Client: A serine sits where a loop meets a helix in this site, on a phosphopantetheine-binding protein from Actinomycetes. I have a three-helix minibinder for it.

The target is: MDGTTSTAGNAGTDHNAGAGGTAGTAGPAPAPAPPTSADLRASVSAMIGTPPGEIAGDANLVLLGLGSLEMMRLVNRWRRQGLAIEFRDLAAEPTIDAWTERLASAGAKGSPGAKR

The starting binder is: EEEERRRFFEELLEIFRIFMEMLRKMIREVRRRRRRRGGGEARREIRRVIRIIIRFFIELFLYLIFEYNGLDDEEAIRIVERWRRRR

Modelled complex:
């Protein structure tokens, strides 16, 4: 459930989810929270080197240098967190704003990704 | 095994559809943003965008092929990254 969450999002916040890593859930954990736009900017910044404040919400991340393997790593990590997100959803509109909205929806629905 | 093969093929078709849509959108956007520059500049920018998108798709396609053949995610990614560096 929380396999590589800390590692993938490690750019910011092992501490913010405290229990999300090897500790699993510490105490009465709520449902997994989807990444915020700040979390997304930090993750993308770590991958492509652009400062988070310079990543416009509507900027095309692929043109900024985000590769498909990096995008796949993000998708895999978010799916391990229980977010019902697919690579195609992110690739269709590769922007911070679109991803933030999609991930918020994925968390609210709680639908597990089909492995098959 | 045949069910897995069908799912894999369907996934490839969906990825190809996304690739074509991304390409169309970005080329259209580049043409709009470059209207004040000469045709040579717009053409050069379109070519750059096409290269970026093609590389994006090729790497994804290779990753999916390796994963389908039993490599785990980390191995598949590492092999594709090594291929990327050679170029």
């Amino acid at each position: 459930m929380d396999g590589t969450t800390s590692t993938a999002g490690n750019a910011g916040t092992d501490h913010n989810a405290g229990a999300g890593g090897t500790a699993g859930t510490a105490g009465p954990a709520p449902a997994p929270a989807p990444p915020t736009s700040a979390d997304l900017r930090a993750s993308v910044s770590a991958m492509i080197g652009t400062p988070p404040g310079e990543i416009a919400g509507d900027a095309n991340l692929v043109l900024l240098g985000l590769g498909s393997l990096e995008m796949m790593r993000l998708v895999n990590r978010w799916r391990r967190q229980g977010l019902a997100i697919e690579f195609r959803d992110l690739a269709a509109e590769p922007t911070i704003d679109a991803w933030t909205e999609r991930l918020a929806s994925a968390g609210a629905k709680g639908s597990p990704g089909a492995k098959r | 095994e045949e069910e897995e093969r069908r799912r894999f093929f369907e996934e490839l078709l969906e990825i190809f559809r996304i690739f074509m849509e991304m390409l169309r959108k970005m080329i259209r956007e580049v043409r709009r943003r470059r209207r004040r520059r000469g045709g040579g500049e717009a053409r050069r920018e379109i070519r750059r965008v096409i290269r970026i998108i093609i590389r994006f798709f090729i790497e994804l396609f290779l990753y999916l092929i390796f994963e389908y053949n039993g490599l785990d995610d980390e191995e598949a990614i590492r092999i594709v990254e090594r291929w990327r560096r050679r170029r």

Consultant: That is the target's Ser68, which meets the binder's second helix. All structures and binding effects here are computed, not measured. Each trial makes a substitution in the best binder so far, the parent, and is compared with it.

Client: What does Asp73→Glu do, in the third helix?

Consultant: The modelled interaction is essentially unchanged. Asp73 only grazes the target's Asn76, whereas the longer glutamate rests against it and forms a hydrogen bond. That brings no evident benefit, so the parent stays.

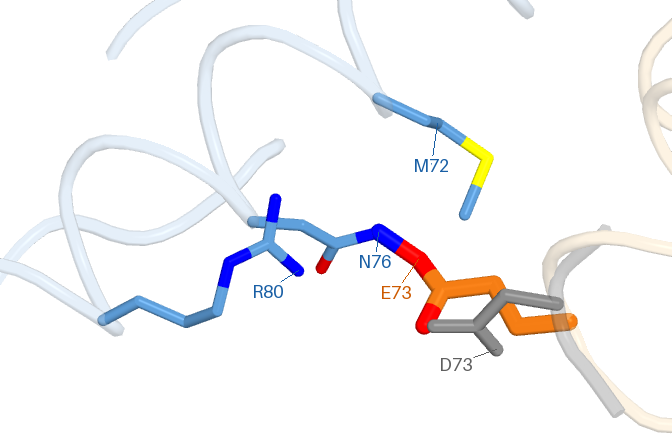
Asp73→Glu, with the old side chain gray, the new one orange, and the target's Met72, Asn76 and Arg80 blue. Only one of the repeated predictions is pictured each time, with dashes for its possible hydrogen bonds; some don't hold up in repeat predictions, and the text doesn't count them.

Client: And Leu60→Arg, in the second helix?

Consultant: It is expected to help greatly, and becomes the parent. Both residues touch the target's Phe87 and hydrogen-bond to its Ser68 through their backbone, so the local contacts don't explain the gain. Elsewhere, the binder's Ile18, Met22 and Ile53 reach the target's Ala92, Pro94 and Leu63, respectively. The binder's Glu81 leaves the like-charged target Glu70, though its Glu14 loses a salt bridge. Arginine may seat the whole binder better.

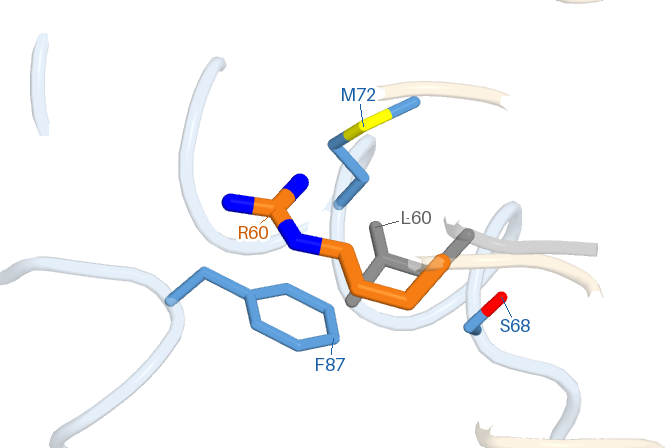
Leu60→Arg beside the target's Ser68, Met72 and Phe87.

Client: What about Ile52→Trp, in the same helix?

Consultant: It is level with the parent by the score, and is not kept. Isoleucine lies against the target's Val62 and Leu63. Tryptophan trades Leu63 for Gly65 and Gly67 and adds a hydrogen bond to the Val62 backbone, apparently an even exchange.

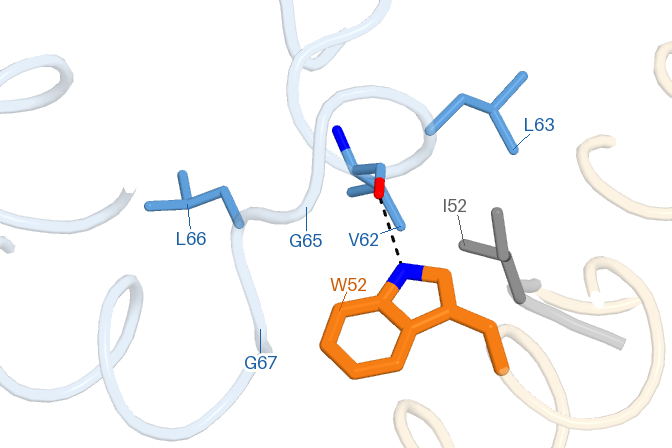
Ile52→Trp by the target's Val62, Leu63, Gly65 and Gly67.

Client: How does Ile77→Leu fare, in the third helix?

Consultant: The modelled interaction gets stronger, making this the parent. Leucine keeps isoleucine's contacts with the target's Leu69 and Met72 and adds Arg73. Branching farther from the backbone, it may fit this surface and its own helix better. The binder's Glu59 also gains a hydrogen bond to the target's Leu69 backbone, and its Glu74 a salt bridge to the target's Arg80, while some nonpolar contacts elsewhere lapse.

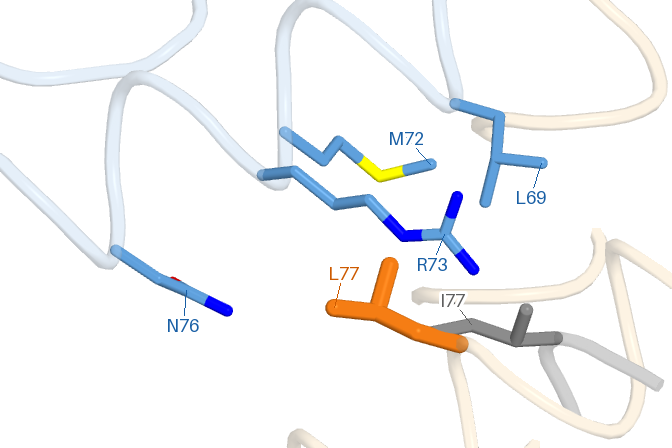
Ile77→Leu with the target's Leu69, Met72 and Arg73.

Client: What happens with Gly39→Arg, in the second helix?

Consultant: It is computed to be neutral, and the parent stands. Neither residue makes lasting contact with the target, so the added charge has no obvious partner.

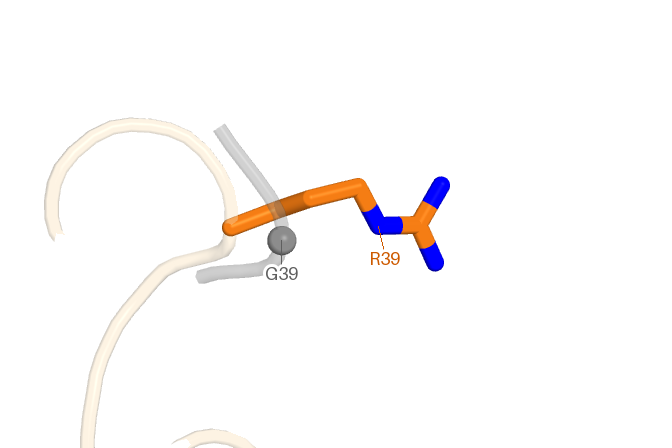
Gly39→Arg, with no target residue near enough to draw.

Client: And Glu81→Asp, in the third helix?

Consultant: No real change is expected, so glutamate stays. Both acids touch the target's Leu69 and form a salt bridge with its Arg73, which aspartate also leans against. Either length seems able to deliver the charge.

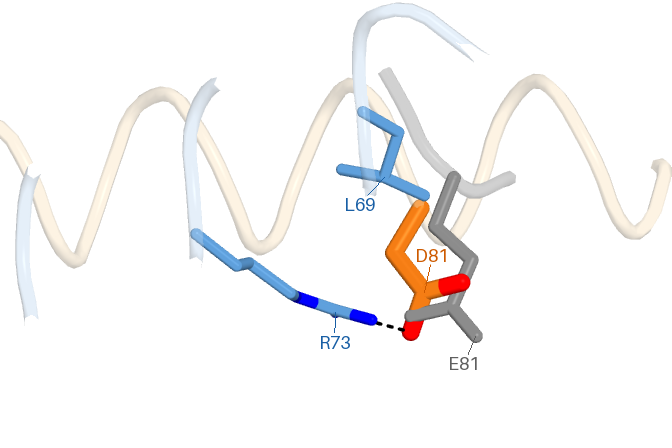
Glu81→Asp facing the target's Leu69 and Arg73.

Client: What does Met26→Leu do, in the first helix?

Consultant: By the score it is a tie, and the parent is retained. Methionine touches the target's Leu63 and the shorter leucine loses that contact, which suggests it contributes little.

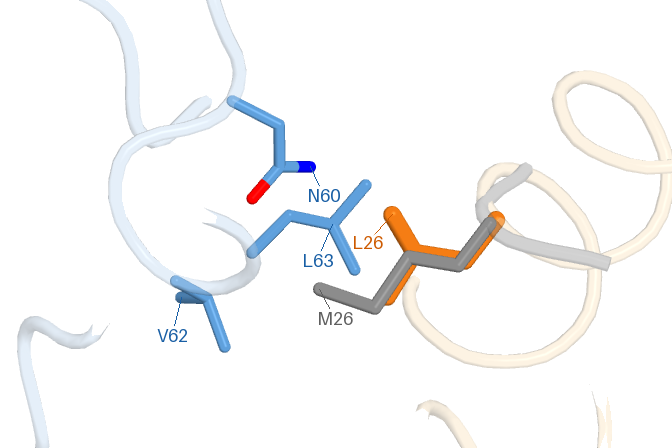
Met26→Leu near the target's Asn60, Val62 and Leu63.

Client: What about Glu59→Trp, in the second helix?

Consultant: It is expected to hurt, and is dropped. Glutamate hydrogen-bonds to the backbone of the target's Leu69, while tryptophan merely rests against that residue. Binder contacts with the target's Arg88 and Ala91 are also lost, and the binder's Glu81 approaches the target's Glu70. An acid probably suits this spot because the start of a target helix offers free backbone NH groups, which an indole ring cannot satisfy.

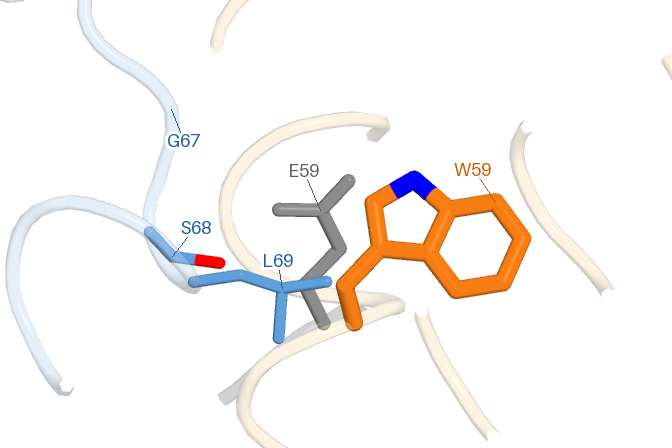
Glu59→Trp beside the target's Gly67, Ser68 and Leu69.

Client: And next door, Arg60→Tyr?

Consultant: The modelled interaction gets much weaker, so arginine stays. Tyrosine still touches the target's Met72 and Phe87, but the backbone hydrogen bond to its Ser68 disappears, as does the bond from the binder's Glu59 to the target's Leu69. The rigid ring may push the helix out of position. Leucine keeps the Ser68 bond yet also trails arginine, so that bond alone cannot explain the preference.

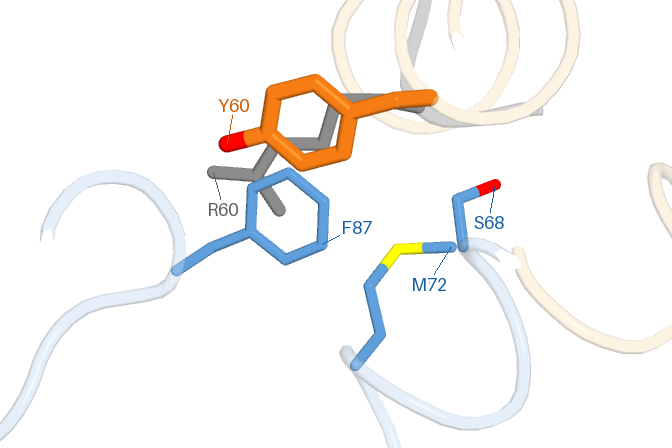
Arg60→Tyr among the target's Ser68, Met72 and Phe87.

Client: How does Asp73→Glu fare in the current parent?

Consultant: It is again computed to be neutral, and is left out. Where aspartate brushes the target's Asn76, glutamate makes fuller contact and forms a salt bridge with the target's Arg79. Such pairs may yield little because both charges are already well solvated.

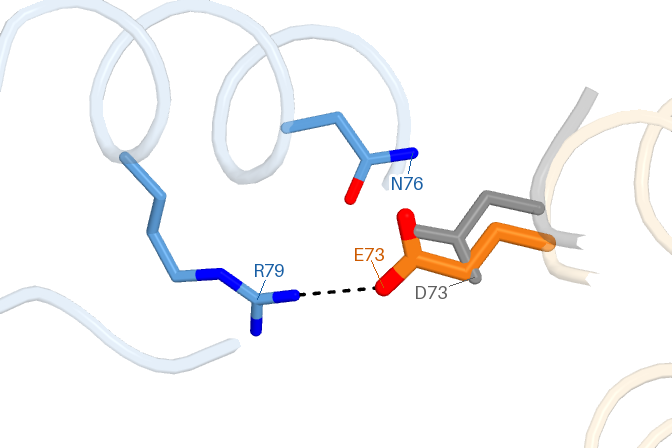
Asp73→Glu with the target's Asn76 and Arg79.

Client: What about Glu11→Gln, in the first helix?

Consultant: It is expected neither to help nor to hurt, and is not adopted. Glutamate just skims the target's Arg116, and glutamine has no persistent partner, so the charge seems dispensable.

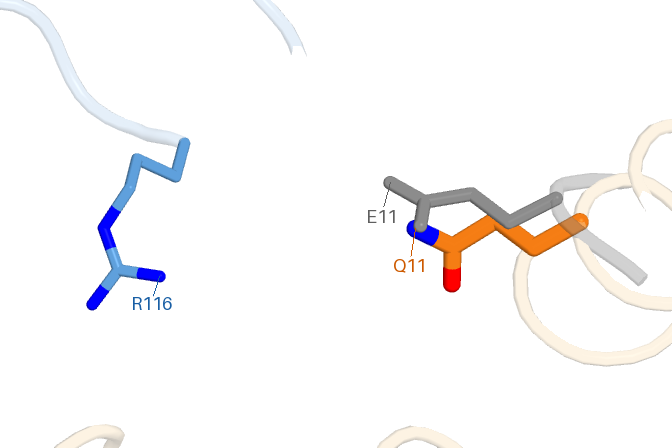
Glu11→Gln near the target's Arg116.

Client: And Arg84→Val, in the third helix?

Consultant: The modelled interaction holds about steady, and the parent remains. Valine gives up arginine's contact with the target's Leu69 and its salt bridge to the target's Glu70. The binder's Glu59 and Arg85 settle against Leu69, and Glu59 bonds to the target's Ser68 backbone, perhaps compensating.

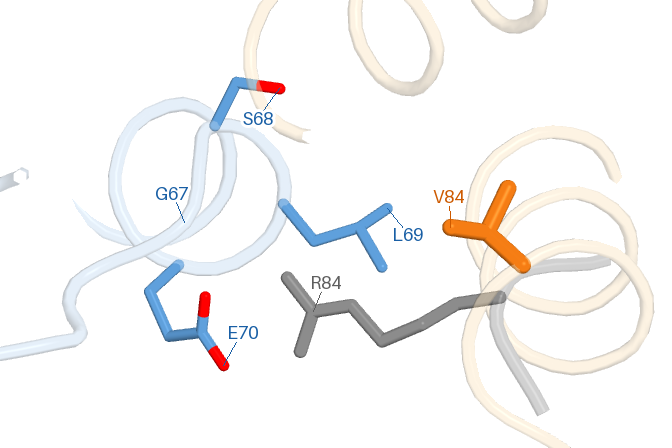
Arg84→Val by the target's Ser68, Leu69 and Glu70.

Client: What does Met26→Val do?

Consultant: It is neither superior nor inferior by the score, so methionine stays. Like leucine, the small valine loses touch with the target's Leu63 at no evident cost.

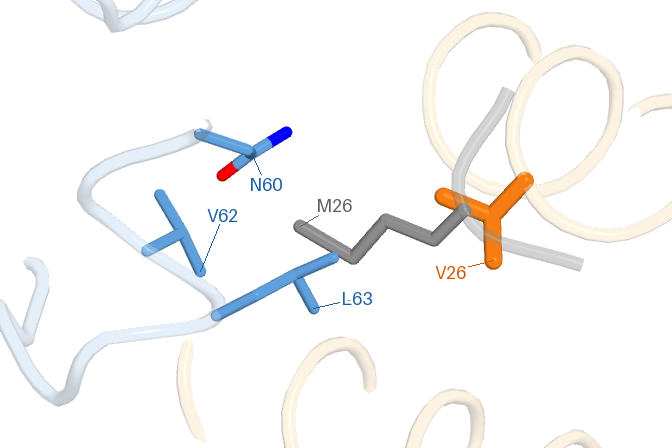
Met26→Val near the target's Asn60, Val62 and Leu63.

Client: How about Glu74→Gln, in the third helix?

Consultant: The computed effect is negligible, and the parent is unchanged. Removing the charge ends the salt bridge with the target's Arg80 and leaves no stable contact, so that pairing appears optional.

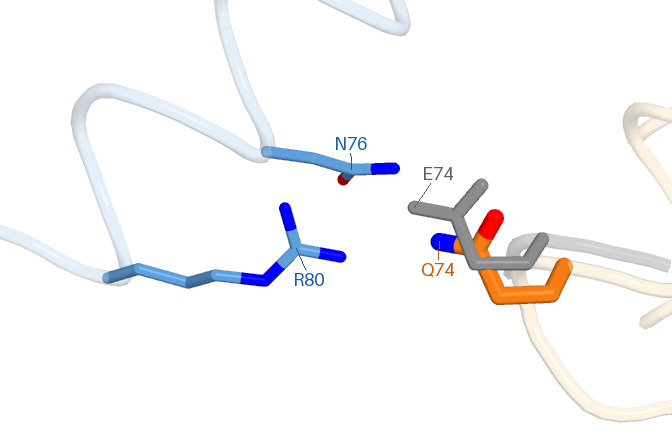
Glu74→Gln near the target's Asn76 and Arg80, with the old binder laid onto the new pose.

Client: And Arg87→Gln, at the binder's C-terminus?

Consultant: It is computed to be favorable, and becomes the parent. Neither side chain holds a contact with the target, so the contacts don't account for it. Trimming positive charge from an arginine-rich tail might matter, but that is conjecture.

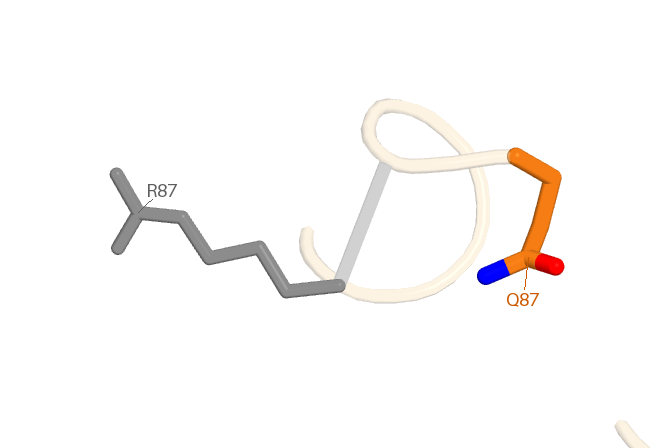
Arg87→Gln, with the old binder laid onto the new pose and no target residue close enough to show.

Client: What happens with Glu74→Asp?

Consultant: The modelled interaction hardly shifts, and glutamate is kept. In this parent it only grazes the target's Arg80, while aspartate forms a salt bridge. Gaining that bridge seems to matter as little as losing it.

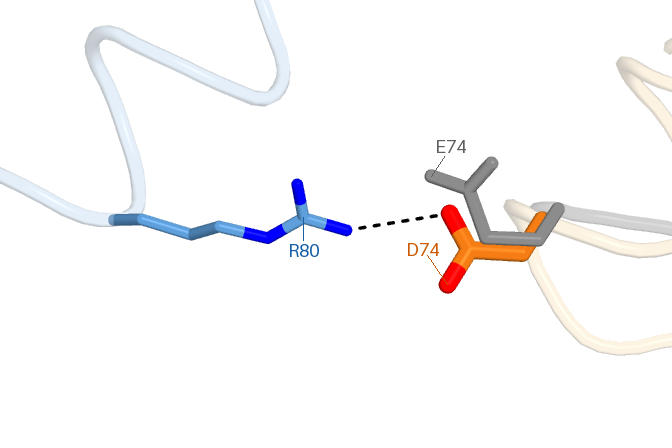
Glu74→Asp facing the target's Arg80.

Client: And Met26→Leu in this parent?

Consultant: It is once more level by the score, and is not taken up. Methionine's contact with the target's Leu63 again goes, with nothing in its place.

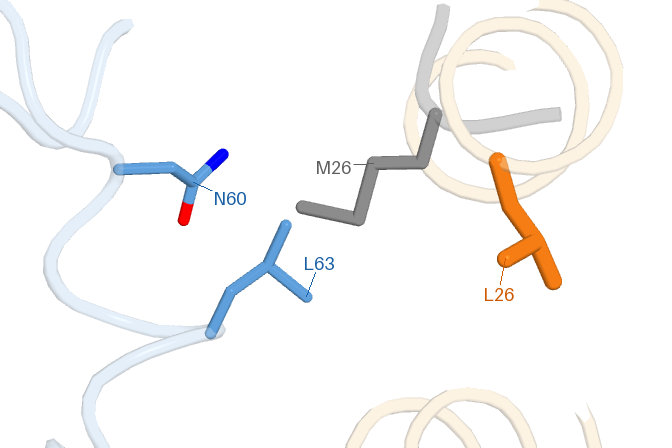
Met26→Leu near the target's Asn60 and Leu63.

Client: Which design comes out best overall?

Consultant: The one carrying Leu60→Arg, Ile77→Leu and Arg87→Gln. It is far superior to the start by the score, and its interface is predicted with confidence.

Its sequence is: EEEERRRFFEELLEIFRIFMEMLRKMIREVRRRRRRRGGGEARREIRRVIRIIIRFFIERFLYLIFEYNGLDDEEALRIVERWRRRQ

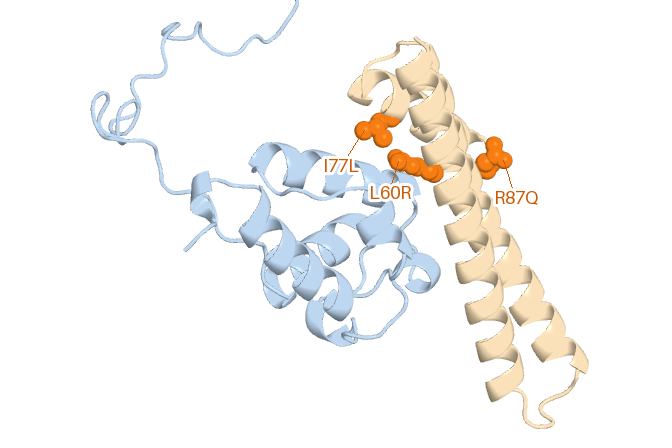
The final complex, with the target pale blue, the binder pale orange, and side chains that differ from the start as orange spheres.

Client: So what does this target want from a binder?

Consultant: The predictions favor a close fit around the target's Ser68. At binder position 59 they favor glutamate, bonding to Ser68 and the Leu69 backbone. At 60 they favor arginine, lying along the target's Met72 and Phe87 while its backbone bonds to Ser68. At 77 they prefer leucine to isoleucine, against the target's Leu69 and Met72.

Nonpolar residues supply much of the remaining interface, though most are untested. The binder's Phe56 spans the target's Val62, Met71, Phe87 and Ala91. Its Ile18 meets the target's Arg88 and Ala91, its Val49 and Ile52 cover the target's Leu63 and Val62, and its Tyr63 and Val80 flank the target's Met72 and Leu69.

Binder positions 11, 26, 39, 52, 73, 74, 81 and 84 tolerate the substitutions tried, and glutamine is favored over arginine at 87. The predictions argue against bulky aromatics at 59 and 60, and against relying on extra peripheral salt bridges.